# An antibody Fv against a Marinobacter GGDEF domain

The binder covers a mixed surface on a GGDEF domain-containing protein from an unclassified Marinobacter. Helices bearing charged and aromatic side chains flank a few strands and the loop of the GGDEF motif. Every structure and effect described here is a computed prediction, not a measurement.

Target sequence: MLKVRNGKSQERLVFVLRDDSARRRENERLSWEASHDPLTQLLNRRAFGLGLDKALLEAGQNKVATVMCLIDLDHFKPVNDKGGHLTGDELLRRLADLLRQTVRQSDTVARLGGDEFGILLPSCGMECAEALAERIRAGIEVLVVEHEGEDYSVTASIGLAQINPTDTSTKAIMARADEGSYLAKGRGRNQVVLMSGA

Starting design: VH: EVKLVESGGGLVKPGGSLKLSCAASGFTFSDYWMSWVRQSPEKRLEWVAEVNQDGSEKYYPDTVTGRFTISRDNAKNILYLEMSSLRSEDTAMYYCTRTHRPDSDGSYFGYWGQGTLVTVSA VL: DILLTQSPASLSASVGETVTITCRASENVGNKVAWYQQKQGKSPQLLVYNGWYDAEGVPSRFSGSGSDTQFSLKINTLQPEDFGTYYCQHFYDLPTTFGGGTKLEIK

Predicted complex (target, then binder):
């Protein structure tokens, strides 16, 4: 508490500001934790879902072309099993940095869980999205984390789904992108698959 | 629509053999892993076999390893399960599934047939 | 093998109620859990995968949650057609295993 003399109004202003600052910092921390992944500091799956809801609504209203990109890492479990949990975590952090550096400010980037990442690309058609996804795939392919003299690396199987005004739910969009990543894995992994909308 | 239709179940004596079939339609069969999952009379579910897209990788739990063989014919869109040295504990409803194998070591089962009953009884 | 323990084993509830079914894994499985619904006389049907991803065609009243070793399936505003048995399943490692099931009876 401040000591005050001719600053009775200063004293009142200082009291009000000090009384609110700790509460404001705690509310900001809780808001951040509710929307971000603690390991990578990307958005979490809840925040991604809200972004997907918004993108679907905007597709119906403004005819904005948004593409969802689902990234599923190839061979991530062996990195944890052989390199240990800390090695897997470092790989995920490095991947998150790569994603931040590759996407635009307007893009949404999130960790959905484990070894899966989601990206929303507003104002981006499928050709634009494919080019970006290929840059991400190539960047992931050359990432290497060293632990105790051993090198660990992964590749990514990536599915792309355009968000259409006719989509009935965000579940359908997620399923389409997820199907793309699954097909990429079946076709040899380390590739991008574009899913045609129906 | 995805359709999976099993056949070939029936009554067999212990030590006997049986071959199950599953006819698949409504999707590109060769793009997907396929599996067999069984349900005991006590309603417990157990995965018993899976095979990758071209048939080159096959996986089984210890309970059936060496006795069951999964295979597929991608030209005919048919999945098979050959069962030998059958035991009473193999009595179950056998379901054909279109399988999703993420880059983990396990699988989940997106589409199921109606099942075919196998009863192993003396 | 990874064991899944479902609770409760059976549950009675009225139409319109909200129910929660739980599944506990003996080891950390990340988000690699699926949920299935089996109506009497029918085959199982996928409801949820990767912990919270809804399968195609699943009503919005079904939602999955949890991670690591604790997972839940929540059914909001129970409908008459929700009667049946619910199974959890992990797909983190081989062998892939299922929980023992939860039978949901509508009163």
């Amino acid at each position: 508490m401040l000591k005050v003399r001719n600053g009775k109004s200063q004293e009142r202003l200082v009291f009000v500001l000090r009384d609110d600052s700790a509460r404001r910092r705690e509310n900001e921390r809780l808001s951040w934790e509710a929307s971000h992944d603690p390991l990578t500091q990307l958005l979490n799956r809840r925040a991604f879902g809200l972004g997907l809801d918004k993108a679907l609504l905007e597709a119906g209203q403004n005819k904005v072309a948004t593409v969802m990109c689902l990234i599923d890492l190839d061979h991530f479990k062996p990195v944890n099993d052989k390199g240990g949990h800390l090695t897997g975590d470092e790989l995920l952090r490095r991947l998150a940095d790569l994603l931040r550096q590759t996407v635009r400010q307007s893009d949404t980037v999130a960790r959905l869980g484990g070894d899966e990442f989601g990206i929303l690309l507003p104002s981006c058609g499928m050709e634009c999205a494919e080019a970006l996804a290929e840059r991400i795939r190539a960047g992931i392919e050359v990432l290497v984390v060293e632990h105790e003299g051993e090198d660990y690396s992964v590749t990514a199987s990536i599915g792309l789904a355009q968000i259409n005004p006719t989509d009935t739910s965000t579940k359908a969009i997620m399923a389409r992108a997820d199907e793309g990543s699954y097909l990429a894995k079946g076709r040899g992994r380390n590739q991008v698959v574009l899913m045609s909308g129906a | 629509e995805v359709k999976l239709v099993e056949s070939g179940g029936g009554l067999v004596k212990p030590g006997g053999s049986l071959k199950l079939s599953c006819a698949a339609s409504g999707f590109t069969f060769s793009d997907y892993w396929m599996s067999w999952v069984r349900q005991s009379p006590e309603k417990r579910l157990e995965w018993v076999a899976e095979v990758n897209q071209d048939g080159s990788e096959k996986y089984y739990p210890d309970t059936v390893t060496g006795r069951f063989t999964i295979s597929r014919d991608n030209a005919k869109n048919i999945l098979y399960l050959e069962m030998s040295s059958l035991r009473s504990e193999d009595t179950a409803m056998y379901y054909c599934t279109r399988t999703h194998r993420p880059d983990s070591d396990g699988s989940y089962f997106g589409y199921w047939g109606q099942g075919t009953l196998v009863t192993v009884s003396a | 093998d990874i064991l899944l323990t479902q609770s409760p084993a059976s549950l009675s509830a009225s139409v319109g109620e909200t129910v929660t079914i739980t599944c506990r894994a003996s080891e950390n499985v990340g988000n690699k859990v699926a949920w299935y619904q089996q109506k009497q006389g029918k085959s199982p049907q996928l409801l949820v995968y990767n912990g919270w991803y809804d399968a195609e065609g699943v009503p919005s009243r079904f939602s999955g949650s949890g991670s690591d070793t604790q997972f839940s399936l929540k059914i909001n505003t129970l409908q008459p057609e929700d009667f049946g048995t619910y199974y959890c399943q992990h797909f983190y490692d081989l062998p892939t295993t299922f929980g023992g099931g939860t039978k949901l009876e509508i009163k």

Numbering is sequential along each chain, without an antibody numbering scheme, and binder residues are marked heavy or light. Each mutant is compared with the working design, the best one found up to that point.

## CDR-H3 and the light-chain loops

What happens when heavy H100G is combined with light D54E?

Result: the pair is predicted to be beneficial, and the mutant becomes the working design. Light D54 only rested against target K171, whereas the longer glutamate also forms a salt bridge. Glycine gives up most of the histidine's contact with target Y182, but heavy P102 now settles against that ring and target K185. Heavy D103 also leaves the like-charged target D74, although heavy D31 loses its salt bridge to target R187. Either edit could account for the gain.

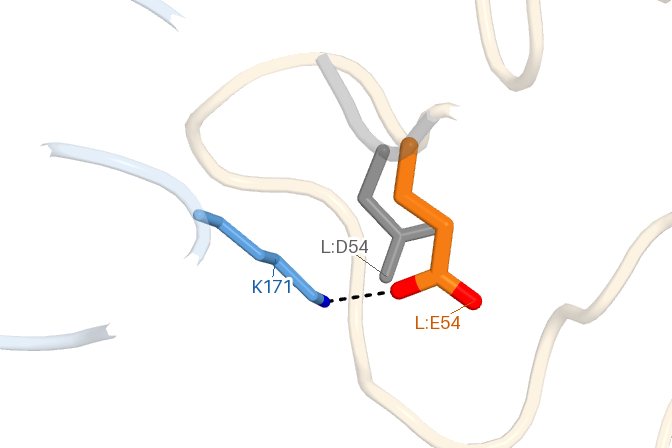
Light D54E beside target K171, with the old side chain gray, the new one orange and target residues blue. Dashes in these pictures mark polar contacts in a single prediction; a bond that most other predictions lack is treated as absent in the text.

What about light G30M with light L94R?

Result: computed binding goes up, and both edits are carried forward. Light G30 had no steady contact, while methionine reaches target F76, a natural partner for a flexible, nonpolar side chain. Light position 94 makes no lasting contact as leucine or arginine. The methionine is therefore the likelier cause, though it is not tested alone.

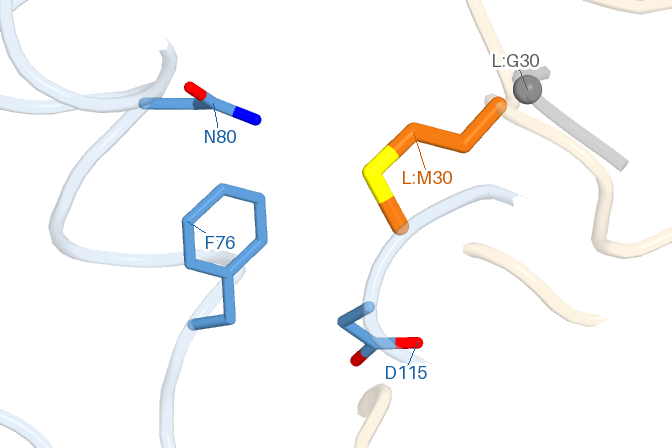
Light G30M with target F76, N80 and D115.

## The heavy chain along the target's Y182 helix

Does it matter if a charge is removed from CDR-H1 by heavy D31N?

Result: the edit is predicted to be deleterious and is dropped. The aspartate lay against target L183, but the similarly sized asparagine keeps no steady contact. Across the interface, light Y53 also loses target M174. The charge may help position the loop, although its earlier salt bridge was already gone.

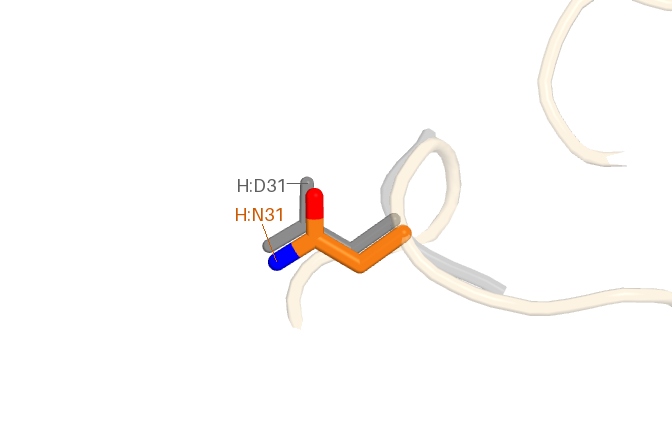
Heavy D31N, with the old binder laid onto the new pose and no target residue near enough to draw.

How does heavy T99P fare at the base of CDR-H3?

Result: computed binding goes down, so threonine stays. Heavy T99 made a backbone hydrogen bond to target Y182, and with proline that bond disappears and the pose shifts. Heavy Y32 loses its interactions with target E179 and Y182, and heavy D31 leaves target L183. Proline restricts the backbone and lacks an amide hydrogen, which plausibly disturbs this whole cluster.

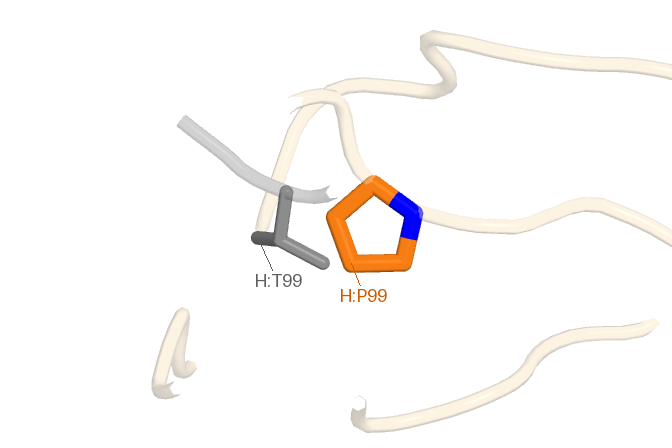
Heavy T99P, with no target residue close enough to be shown.

## Polar contacts across the interface

What follows from light N31L together with light E54Y?

Result: the pair is predicted to be neutral and is not kept. Light N31 only grazed target G113, G114 and E116, while leucine sits against G113. Tyrosine still contacts target K171 but cannot form the glutamate's salt bridge. New contacts from light Y49 and Y53 to target D178 may offset that loss.

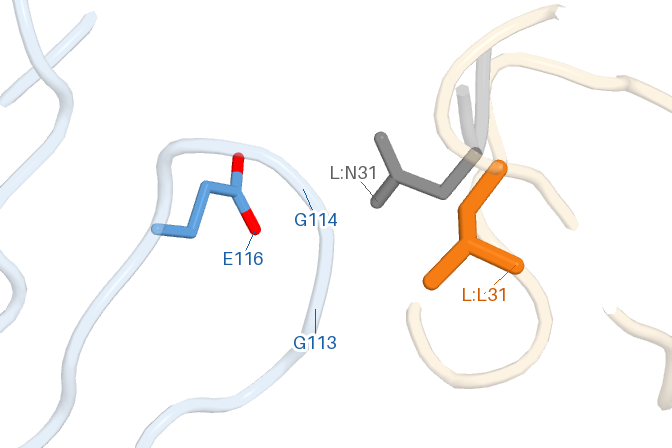
Light N31L near target G113, G114 and E116.

What is the effect of heavy Y32F plus light D93V?

Result: the predicted effect is strongly deleterious, and both edits are discarded. Heavy Y32 hydrogen-bonded to target E179 and leaned on Y182, while light D93 formed a salt bridge with target K77. Phenylalanine lacks the hydroxyl and valine lacks the charge. The mutant cannot be placed reliably on the target, so its contacts are unknown.

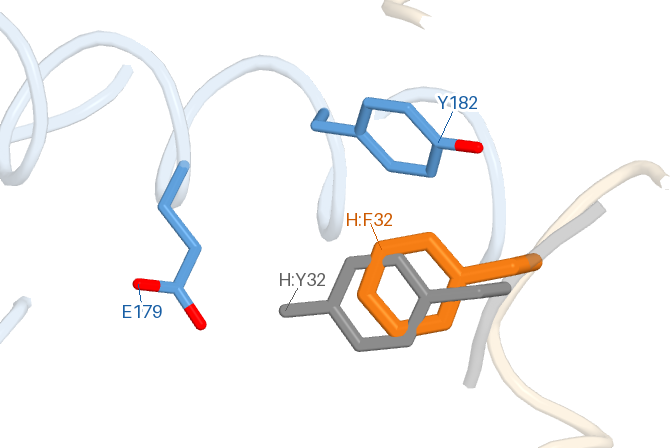
Heavy Y32F with target E179 and Y182.

And light D93G by itself?

Result: computed binding is about the same, and the working design keeps its aspartate. Glycine loses the salt bridge and scarcely touches target K77, while light Y92 gains a hydrogen bond to target N80. The bridge thus looks dispensable. This casts suspicion on heavy Y32F in the previous mutant, though valine may do harm that glycine does not.

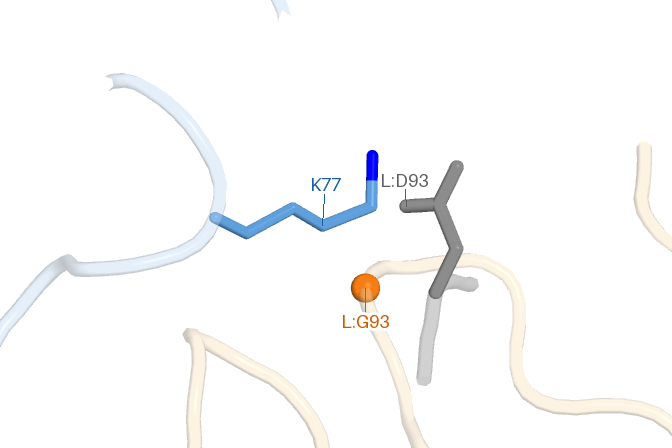
Light D93G next to target K77.

Where do heavy D103N and light K32R lead?

Result: computed binding falls, and neither edit is retained. Heavy D103 only brushed target K185 and R189 here, and asparagine remains marginal. Light K32 paired with target D115, whereas arginine forms salt bridges with D72, D115 and E116. Those additions do not explain the decline. Losing a negative charge near basic residues might, as might the loss of light W52's hydrogen bond to the target L112 backbone, though that bond also vanishes in neutral mutants.

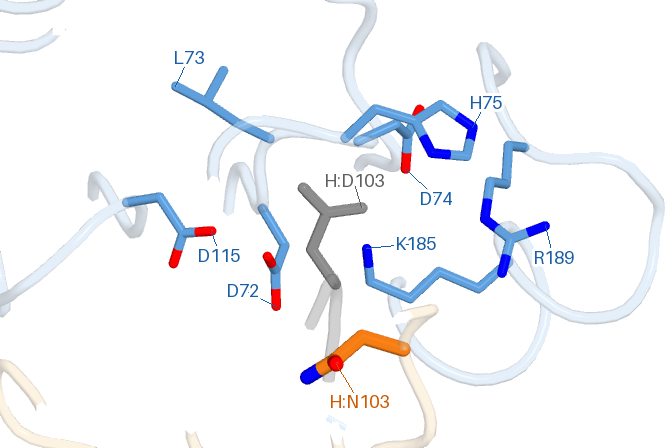
Heavy D103N among target residues including D74, K185 and R189.

## CDR-L2 and the surroundings of target D178

What does a larger ring do in light Y53W?

Result: this edit is predicted to be beneficial and enters the working design. Tyrosine lay against target M174, and tryptophan keeps that contact while reaching L70 and L112 on the target's strands. Its broad indole ring seems well matched to this hydrophobic patch. With only one edit, the credit is clear.

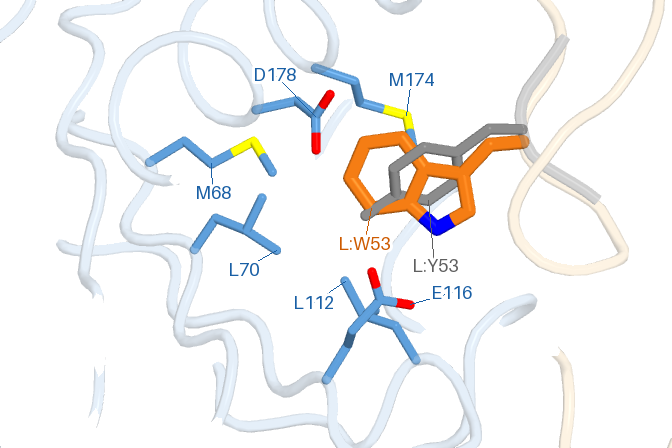
Light Y53W with target residues including L70, L112 and M174.

How do heavy Y108I and light E56I fare together?

Result: the combination is predicted to be deleterious and is set aside. Heavy Y108 was just within reach of target D178, and isoleucine has no steady contact. Light E56 skimmed target A172, while its replacement rests on A175. These small changes leave the decline largely unexplained.

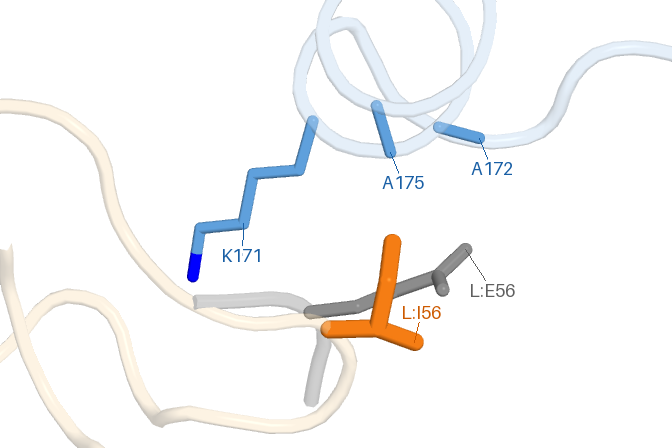
Light E56I near target K171, A172 and A175.

What about heavy Y108D alone?

Result: computed binding drops sharply, so tyrosine remains. The tyrosine hardly touched target D178, yet with aspartate no dependable pose emerges. Repulsion from D178 is possible, but would not explain the isoleucine mutant. A reading that fits both is that the aromatic ring supports CDR-H3 or its packing with the light chain.

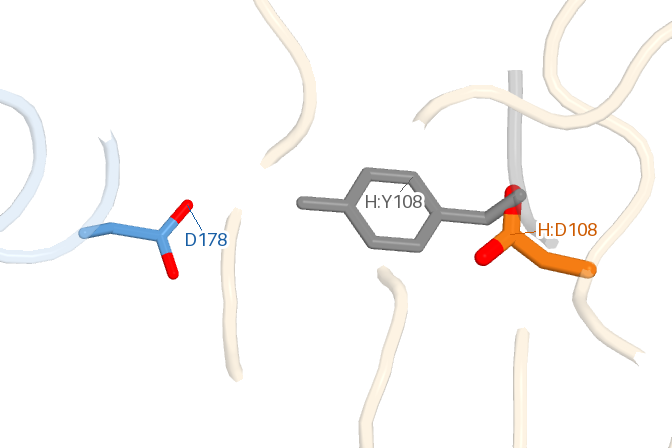
Heavy Y108D beside target D178.

What comes of pairing heavy G100F with light W52F?

Result: the pair is predicted to be deleterious and is not adopted. Heavy F100 presses on target Y182, which glycine barely reached. Light W52 contacted target R45, L112 and M174 and hydrogen-bonded to the L112 backbone. Phenylalanine keeps R45 and L112 and adds G113, but loses M174 and the hydrogen bond, while light W53 slips off target L70. The smaller ring may cover the patch less well, or bulk at heavy 100 may crowd CDR-H3.

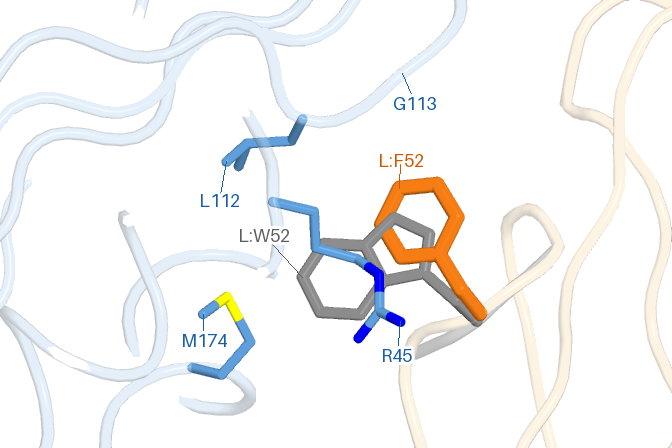
Light W52F with target R45, L112, G113 and M174.

Does removing a framework hydroxyl with light Y49F make a difference?

Result: the edit is predicted to be neutral, leaving the working design unchanged. Light Y49 hydrogen-bonded to target D178 in the starting design, but by now either ring only grazes it. The hydroxyl apparently contributes little in this pose.

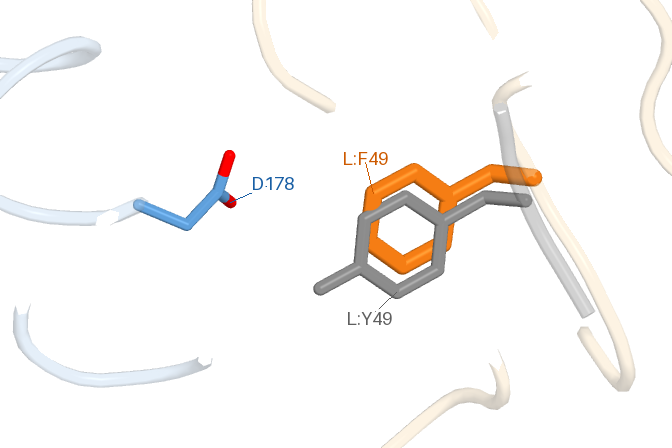
Light Y49F near target D178.

## The CDR-H3 tip and the aromatic contacts

What if CDR-H3 receives heavy P102I and heavy D103V?

Result: computed binding goes down steeply, and the mutant is discarded. Isoleucine contacts target Y182 as proline did, but valine loses the salt bridge that heavy D103 makes with target R189 in the current working design. Both mutants that neutralize D103 fare worse, suggesting that an acid suits this spot. Neither isolates it, and losing proline's rigidity could also matter.

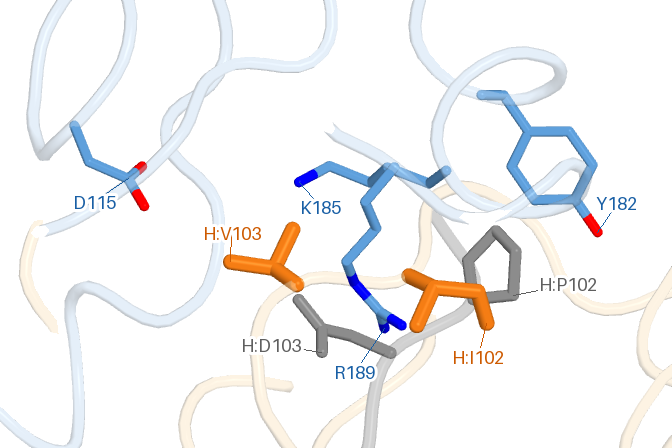
Heavy P102I and heavy D103V with target D115, Y182, K185 and R189.

How does the interface respond to heavy Y32L with light W52R?

Result: the pair is predicted to be strongly deleterious and is not carried forward. Leucine still touches target Y182 but loses the tyrosine's hydrogen bond and packing with E179. Arginine forms salt bridges with target E116 and D178 while abandoning the tryptophan's contacts with R45, L112 and M174. Light W53 again loses target L70. The new charge pairs seem a poor exchange, although the two edits cannot be separated.

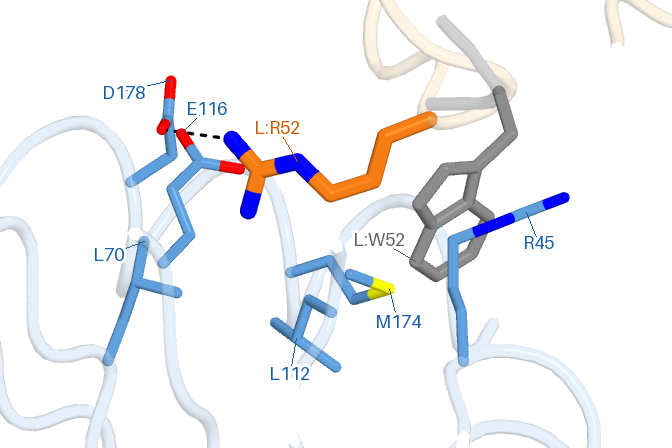
Light W52R with target residues including R45, L112, E116, M174 and D178.

## The interface as a whole

The best design carries heavy H100G and light G30M, Y53W, D54E and L94R. Its predicted binding is far better than that of the starting design, and its modelled interface is moderately confident.

Final design: VH: EVKLVESGGGLVKPGGSLKLSCAASGFTFSDYWMSWVRQSPEKRLEWVAEVNQDGSEKYYPDTVTGRFTISRDNAKNILYLEMSSLRSEDTAMYYCTRTGRPDSDGSYFGYWGQGTLVTVSA VL: DILLTQSPASLSASVGETVTITCRASENVMNKVAWYQQKQGKSPQLLVYNGWWEAEGVPSRFSGSGSDTQFSLKINTLQPEDFGTYYCQHFYDRPTTFGGGTKLEIK

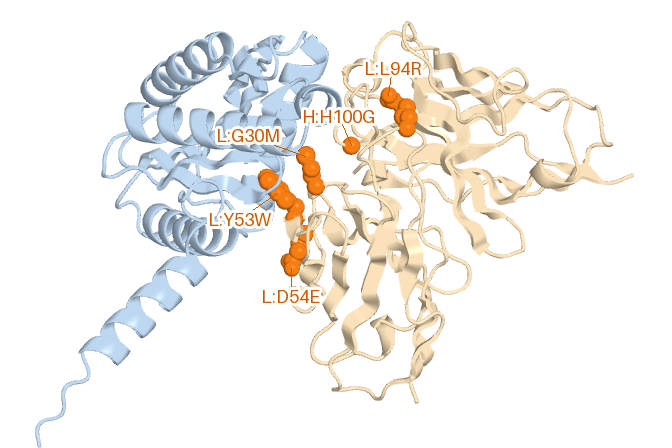
The final complex, with the target pale blue, the binder pale orange and side chains that differ from the start as orange spheres.

The predictions favor large aromatic side chains on the target's L70, L112 and M174 patch. Tryptophan at light 53 has the most direct support, with another at light 52 beside it. Around target E179, Y182 and L183, they favor aspartate at heavy 31 and threonine at heavy 99. Tyrosine at heavy 32, glycine at heavy 100 and proline at heavy 102 also appear suitable, on evidence from paired edits.

With the same caution, the edges suit methionine at light 30 against target F76, glutamate at light 54 facing target K171, and aspartate at heavy 103 near target R189. The light Y49 hydroxyl and the light D93 salt bridge look optional.

The predictions argue against proline at heavy 99 and against replacing heavy Y108, especially with an acid, however little it touches the target. They also give no support to adding arginine near the target's acidic residues, since both mutants that gain salt bridges this way lose computed binding.